# Replacing residues in a nanobody against an alpha/beta hydrolase

A leucine on a helix of the target, an alpha/beta hydrolase from Pseudomonadota, offers a nonpolar side chain for a binder to gather around. Our binder is a 124-residue nanobody that covers this helix and the loop after it. Every structure and binding effect described here is a computed prediction, best read as a reasonable guess rather than a measurement.

Target sequence: MPNSVGHHWLLLRGLCRETAHWGSFPDLLQLSYPEATISSIDLPGTGRYYQGQSPDSIEAITAEVRGQALAAGLLAQPVTVLALSMGAMVAWEWLQRHPQEIAAAALVNTSFAGLSPFYRRMRWQSYRQFLGLLLERDLYKRELAIIKLVSNREDHYLETAKAWTAIQQIRPISLSNCLNQLKAAAQYVPVNRKPEAGLLILNGRGDRLVAPVCSEAIHHKWQIDISKHTWAGHDLCLDDGAWVANRLKHWTNQLSF

Starting nanobody: EVQLVESGGRLVRTGGSLRLSCAASGFTSSIRIMGWFRQAPGKEREVVAAILWSGDVTWHADFVKGRFTISRDNAKNTVYLQMNSLKPEDTAVYYCAAAVKGRGILDPSGWDYWGQGTQVTVSS

Predicted starting complex, target first:
């Protein structure tokens, strides 16, 4: 039966980041899905909405993201979602409230309260680095520190730091919006019901921000297929976008009959 | 505003090789993907290959896999199509195209800028 899986992609970014932080990944995905439309949405308080205030719950963030997708005409057909970290919590909530709008979802390096403790959802090994980010006043040094935390590709740290600095110079996310998003992610307890949509978990074994066992807990809880990258960090699409696209292609082909 | 100029089309024998070039100029910073299309007599324009403007990632249509290779010269804003093991059915006008939005790459309507085309003829 023909379906919309893999034809209309919606990309959701994670905590304190905007669609521009995807870099070239959306174009890489376009080459893997030559017929598809690829869209990205900024979460409240980031990107085009950086001057507004983020809600402090996943439920409210999801409602605003969905409203933006509707207003942009992105929900004329069911979408296939790729969602990183907090973005995956938004995707899960969306699936619970409006299951007919999402045909399939790939959840990247994510976690749920109630399945994993807080010190795995943000690894205690990263706490000093995270505190250092809050105290760093130099934007470039802060962005470089973020990249070193979320990426394991040392060869692109400086180039990416320059690009991410430019993004933040134009649309700086406020500390209060980051804290609202962090609170939303920390408090989100999903409804204990597996959505009917096709689901995939992508997990970087090298994730130094979110312990990889958090994604494994979701896999074990609902028997959602998981693909594990041997070395990639938290920003899996940045570290190895080709691997991601390959796994997505295999998965969506299996869902299409 | 982007301008694309193809070159390199000519007559070759079956089994031969040919390299097409496409030079991009103007506001090239807006380009996301570059690609090659072809249009045979009496047929619709079809995508042959595409390449990520910012990297080495490529895509090739199944009918040319193993024979054609798209590549990019980072320094010259130029993309190439290396065509090997040419067949008479590869005879077509080949067009360079550039996309600045993610509207799919299979349909010509998803591409924003086009070159004038270069004729490739493969003789028996």

Residues are numbered sequentially along each chain, not by an antibody scheme. The leucine is target Leu31, and the nanobody meets it with Ile33 from CDR1 and with Val57 and Trp59 from CDR2. Binder Arg32 forms a salt bridge with target Asp27, while the CDR3 backbone hydrogen-bonds to target Gln30, Pro34 and Ala36.

Each step makes one replacement in the current lead, the best design so far, and is judged against it.

## Step 1: L52A

The predicted verdict on L52A is improved binding. In CDR2, binder Leu52 rests against target Asp27, whereas alanine only grazes Asp27 and Leu31. A bulky nonpolar group is a poor neighbor for a carboxylate, so trimming it may relieve crowding against the helix. L52A enters the current lead.

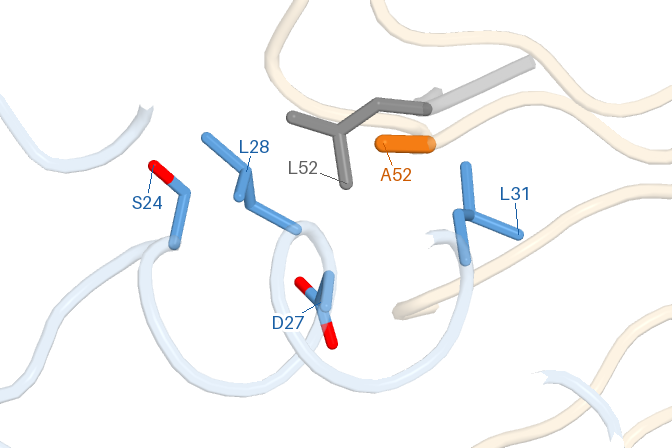
L52A near target Ser24, Asp27, Leu28 and Leu31, with the old side chain in gray, the new one in orange and target residues in blue. Throughout, dashed lines are the polar contacts of just the one model drawn; the text follows the consensus of the predictions, so the two can differ.

## Step 2: R103Y

If this binder is edited by R103Y, it is predicted to bind far less strongly. Arg103 in CDR3 brushes target Gln30, Ala36 and Thr37. Tyrosine settles against Thr37, but binder Ile105 loses its packing against Gln30. Accommodating the rigid ring may disturb the rest of the loop, so a new contact need not be a net gain. Arg103 stays.

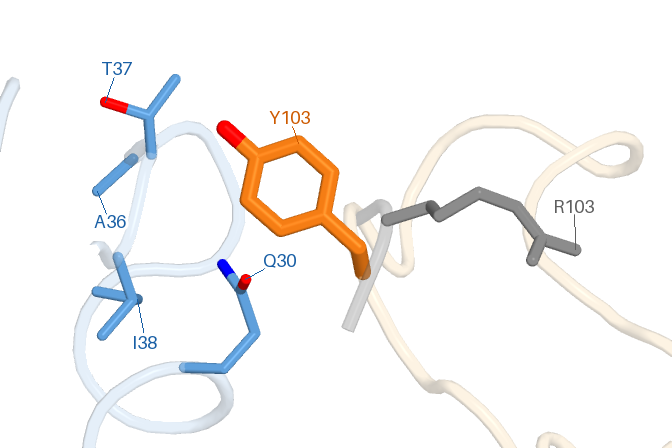
R103Y near target Gln30, Ala36, Thr37 and Ile38, with the old binder laid onto the new pose.

## Step 3: I51E

If the binder is given I51E, it is expected to bind about as well as before. This CDR2 position has only glancing contact with target Leu31, whether it holds isoleucine or glutamate. It probably contributes too little to the interface for even a new charge to matter. The current lead keeps Ile51.

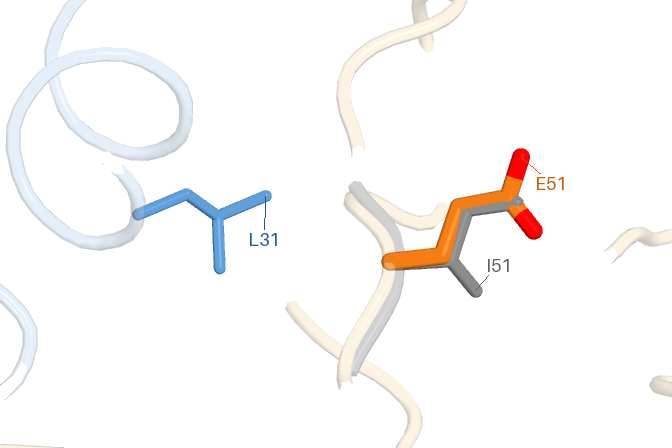
I51E beside target Leu31.

## Step 4: W59I

What happens to predicted binding with W59I is that it drops sharply. Binder Trp59 spans target Leu31 and Pro34, linking helix and loop. Isoleucine reaches only Leu31, and the backbone of binder Gly104 loses its hydrogen bond to target Gln30. Being hydrophobic seems insufficient here without the breadth of the indole ring, and Trp59 is retained.

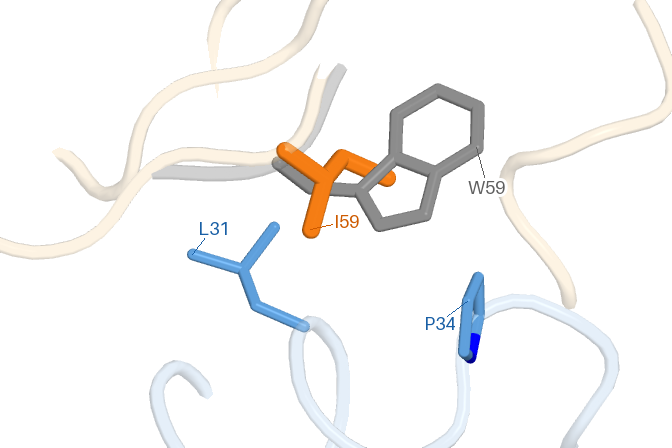
W59I beside target Leu31 and Pro34.

## Step 5: W59V

Note that W59V is expected to weaken the complex greatly. With valine in place of the tryptophan that covers target Leu31 and Pro34, the nanobody cannot be placed reliably, so there are no new contacts to interpret. The result fits the idea that a small branched side chain cannot fill this space. The replacement is dropped.

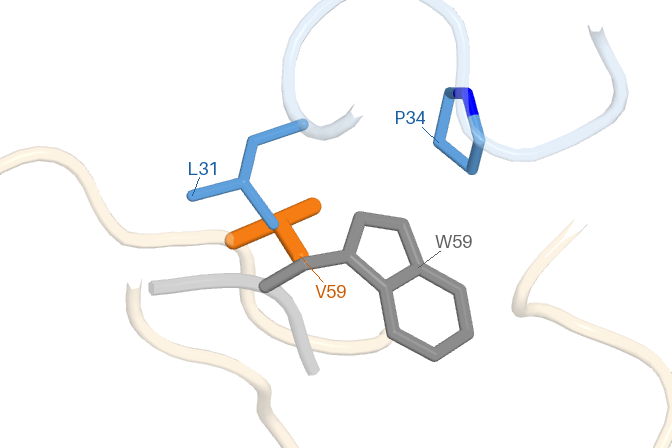
W59V with target Leu31 and Pro34.

## Step 6: R32Y

The computed verdict on R32Y is reduced binding. Binder Arg32 both lies against target Asp27 and pairs with its negative charge. Tyrosine preserves the packing but cannot form the salt bridge, which suggests that the charge adds something bulk alone does not. Arg32 remains.

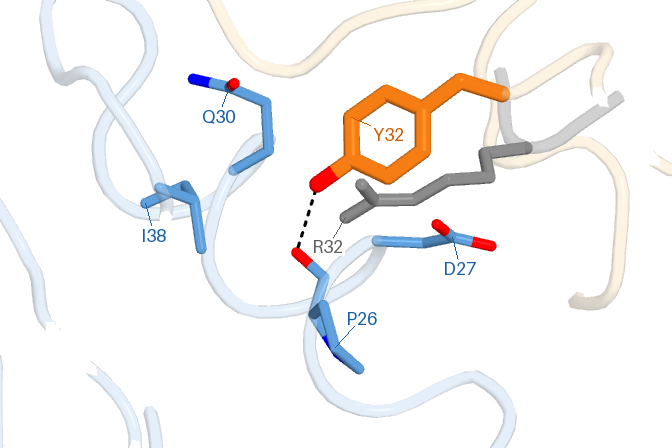
R32Y among target Pro26, Asp27, Gln30 and Ile38.

## Step 7: A52H

Edited by A52H, the binder is predicted to hold the target far less strongly. Binder Ala52 just reaches target Asp27 and Leu31, while the histidine variant yields no trustworthy arrangement of the complex. Since leucine also fares worse than alanine, lack of room is a plausible cause. Alanine is kept.

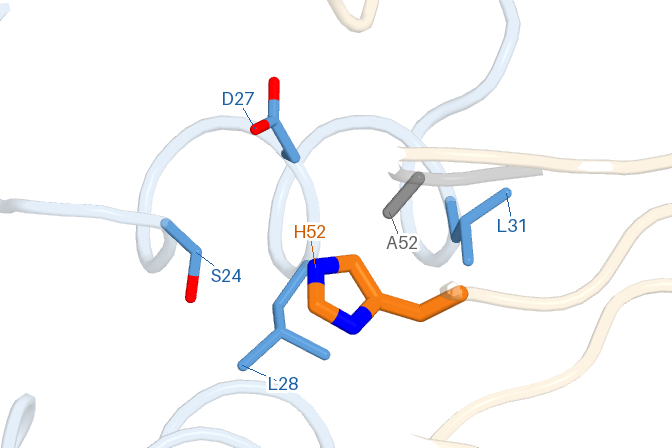
A52H near target Ser24, Asp27, Leu28 and Leu31.

## Step 8: A52Y

If the binder is given A52Y, the prediction is that it binds much worse. A large ring replaces the methyl group beside target Asp27 and Leu31, and again the binding geometry is uncertain. Leucine, histidine and tyrosine differ in chemistry yet all trail alanine, pointing to size as their shared problem. Ala52 stays.

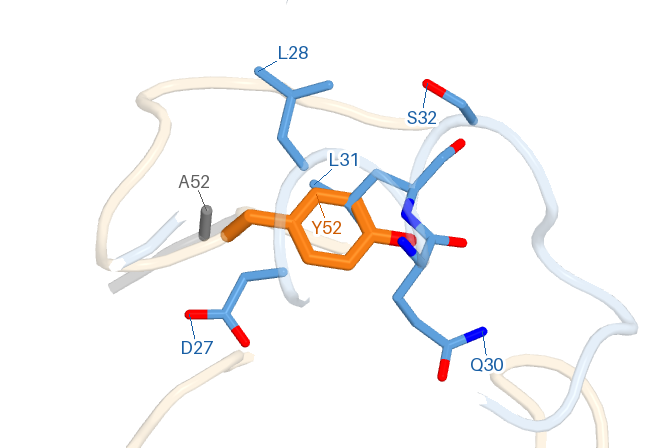
A52Y laid onto the earlier design's pose, near target Asp27, Leu28, Gln30, Leu31 and Ser32.

## Step 9: V57T

With V57T, modelled binding goes up. Val57 in CDR2 sits against target Leu28 and Leu31, and the similarly shaped threonine does the same. The contacts do not explain the gain, though a hydroxyl in place of a methyl might suit a partly exposed position. V57T joins L52A in the current lead.

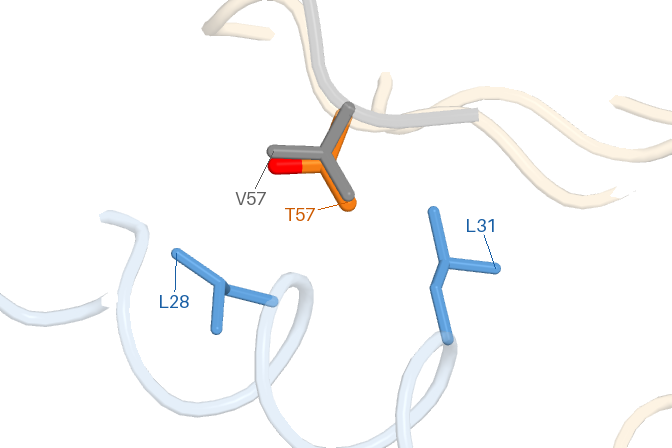
V57T beside target Leu28 and Leu31.

## Step 10: K101G

Note that K101G is expected to strengthen the complex. Lys101 in CDR3 has no lasting contact with the target, and glycine merely skims target Gln30. The larger changes lie elsewhere: binder Arg32 gains a hydrogen bond to the backbone of target Gly23, and the backbone of binder Gly102 gains one to Gln30, although binder Ile33 stops packing against target Asp27.

Glycine allows backbone angles that other residues resist, which may let the loop seat more closely. K101G is carried forward.

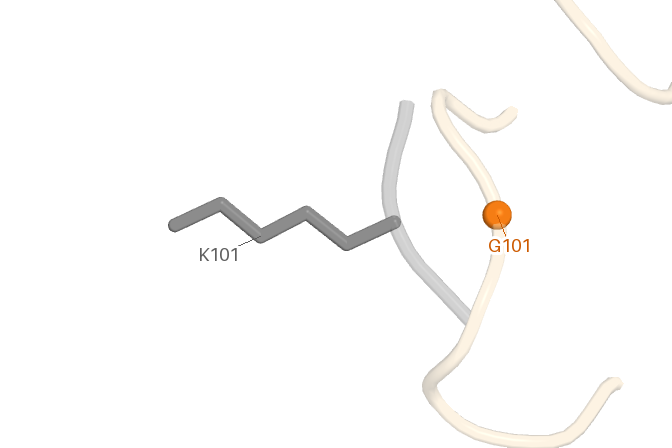
K101G, with no target residue close enough to be drawn.

## Step 11: G102A

The predicted verdict on G102A is greatly reduced binding. Binder Gly102 uses its backbone to hydrogen-bond with target Gln30 and with the backbone of Ile38, on a target strand. Alanine keeps the Ile38 bond and adds packing there, but loses the bond to Gln30. Even a methyl group may be enough to shift this close-fitting stretch of CDR3. Gly102 is retained.

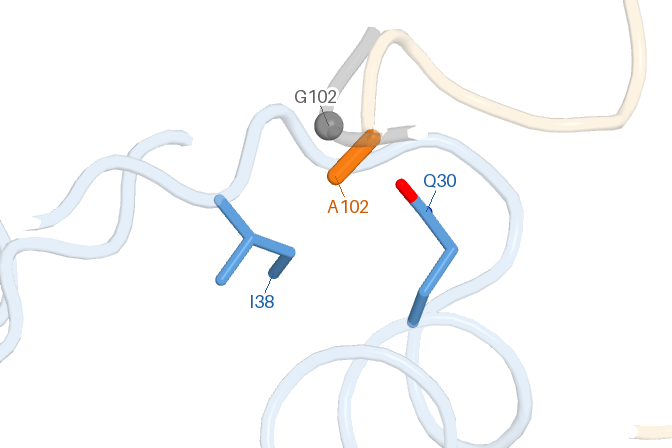
G102A with target Gln30 and Ile38.

## Step 12: T58R

If this binder is edited by T58R, it is predicted to bind about as strongly. Although binder Thr58 lies between two CDR2 residues that press on target Leu31, it hardly meets that leucine itself, and neither does arginine. The side chain probably points away from the interface. The current lead is unchanged.

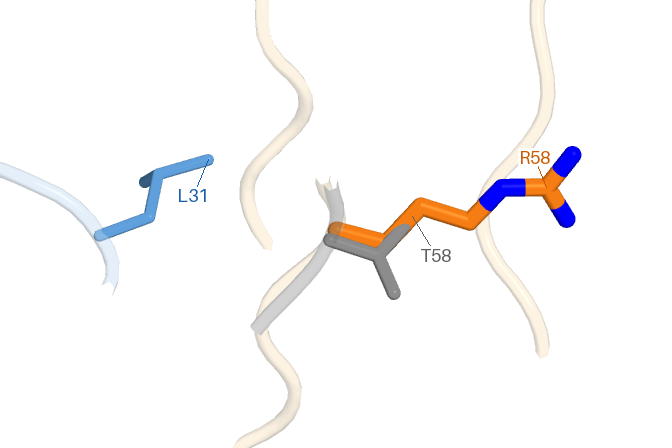
T58R near target Leu31.

## Step 13: T58Y

Given T58Y, the binder is expected to bind much as before. Tyrosine, like threonine, makes only marginal contact with target Leu31. Neither a ring nor a positive charge makes a clear difference, which supports reading this position as peripheral. Thr58 stays.

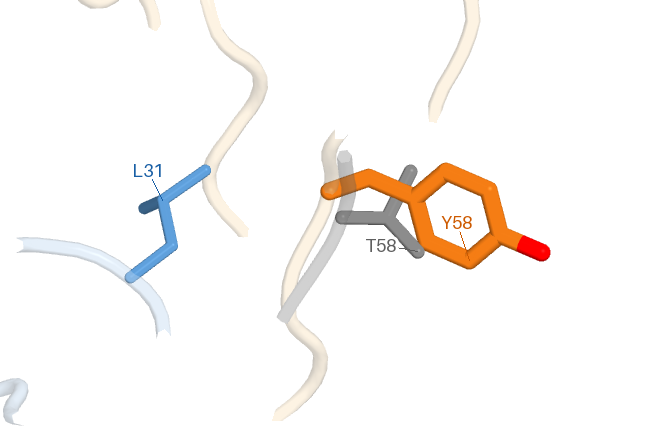
T58Y near target Leu31.

## Step 14: I105M

What happens to computed binding with I105M is that it goes down. Ile105 in CDR3 nestles against target Gln30 and Pro34. Methionine keeps the packing and the backbone hydrogen bond with Pro34 but trades Gln30 for target Leu31, while binder Ile33 loses its own packing on that leucine. The longer, flexible chain may intrude on its neighbor's space. Ile105 is kept.

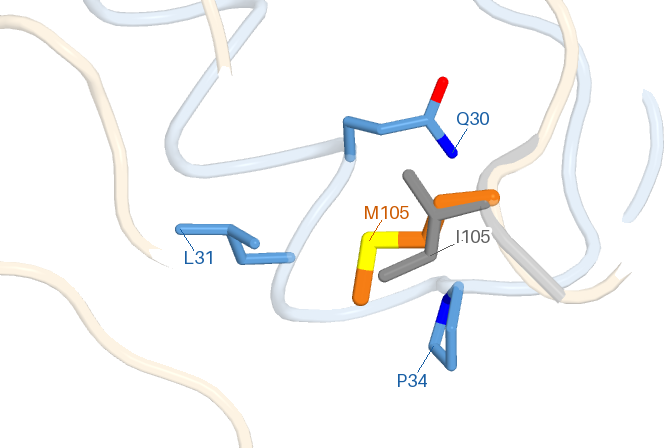
I105M among target Gln30, Leu31 and Pro34.

## Step 15: I33D

Note that I33D is expected to weaken the complex severely. Binder Ile33 lies against target Gln30 and Leu31. With aspartate, the nanobody is modelled in a different pose, where the new residue forms a salt bridge with target Arg171. Burying a charge beside Leu31 is probably costly, and an ion pair elsewhere does not appear to compensate. Ile33 remains.

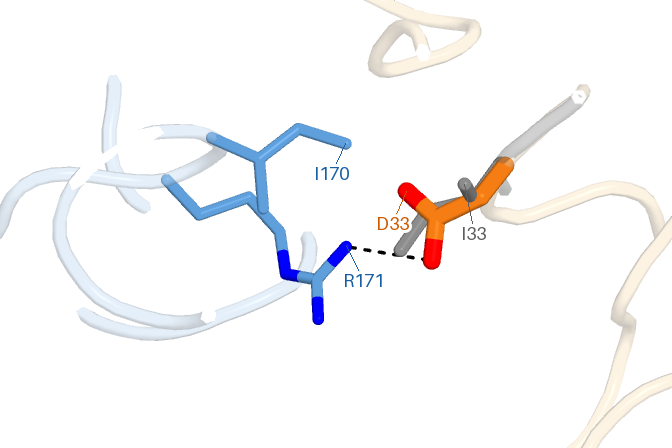
I33D near target Ile170 and Arg171, with the old binder laid onto the new pose.

## Step 16: I51L

The modelled verdict on I51L is essentially unchanged binding. Leucine, like isoleucine, only brushes target Leu31. Binder Ile33 loses its packing on Leu31 without an evident penalty, so the same loss may not by itself explain the result for I105M. The current lead keeps Ile51.

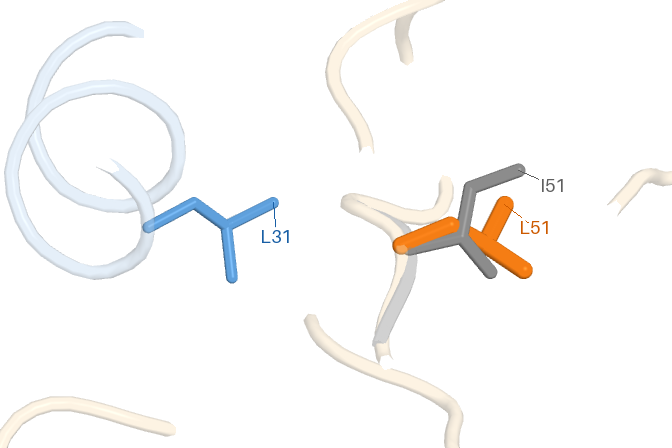
I51L beside target Leu31.

## Step 17: G102E

If this binder is edited by G102E, it is predicted to bind far less strongly. Glutamate gives up the glycine's hydrogen bonds to target Gln30 and Ile38, leaving only a faint contact with Ile38. Binder Gly104 also loses its bonds to target Gln30 and Ala36, and binder Arg32 its bond to target Gly23. Taken with G102A, this suggests that the loop has no room for a side chain here. Gly102 stays.

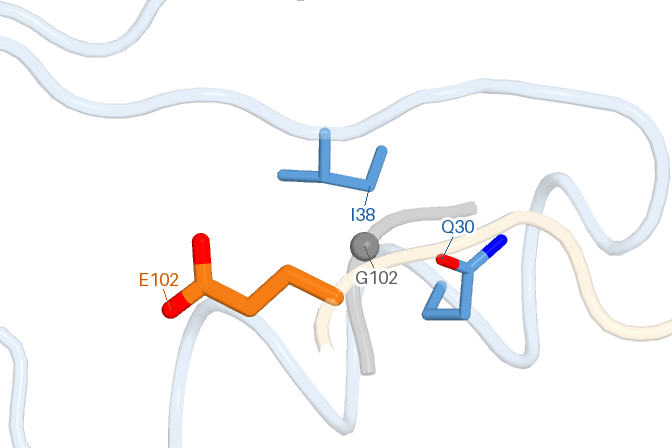
G102E with target Gln30 and Ile38.

## The resulting design: L52A, V57T and K101G

The best design in the series carries these three replacements. It is predicted to bind far better than the starting nanobody, and its interface is modelled with confidence.

Final nanobody: EVQLVESGGRLVRTGGSLRLSCAASGFTSSIRIMGWFRQAPGKEREVVAAIAWSGDTTWHADFVKGRFTISRDNAKNTVYLQMNSLKPEDTAVYYCAAAVGGRGILDPSGWDYWGQGTQVTVSS

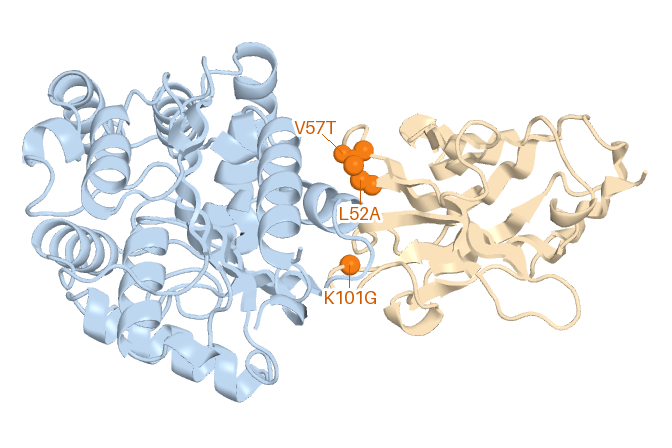
The whole final complex, with the target in pale blue, the binder in pale orange and the side chains that differ from the start as orange spheres.

## What this target wants from a binder

Along the target helix, the predictions favor a positive charge and well-fitted nonpolar packing. Binder Arg32 pairs with target Asp27 and reaches the Gly23 backbone, binder Ile33 covers target Gln30 and Leu31, and the broad ring of binder Trp59 bridges target Leu31 and Pro34. In CDR2, a small alanine is preferred at position 52, and threonine outranks valine at 57, against target Leu28 and Leu31.

In CDR3, the predictions favor a backbone that can approach closely. Glycine is preferred at 101 and 102, with Gly102 bonding to target Gln30 and Ile38, and Gly104 to target Gln30 and Ala36. Binder Ile105 and Leu106 add nonpolar packing around target Pro34.

The changes to avoid, on these predictions, are bulk at binder position 52, a side chain at 102, a smaller branched residue at 59, a negative charge at 33, methionine at 105, and tyrosine in place of Arg32 or Arg103. Positions 51 and 58 tolerate the replacements tried but show no predicted gain.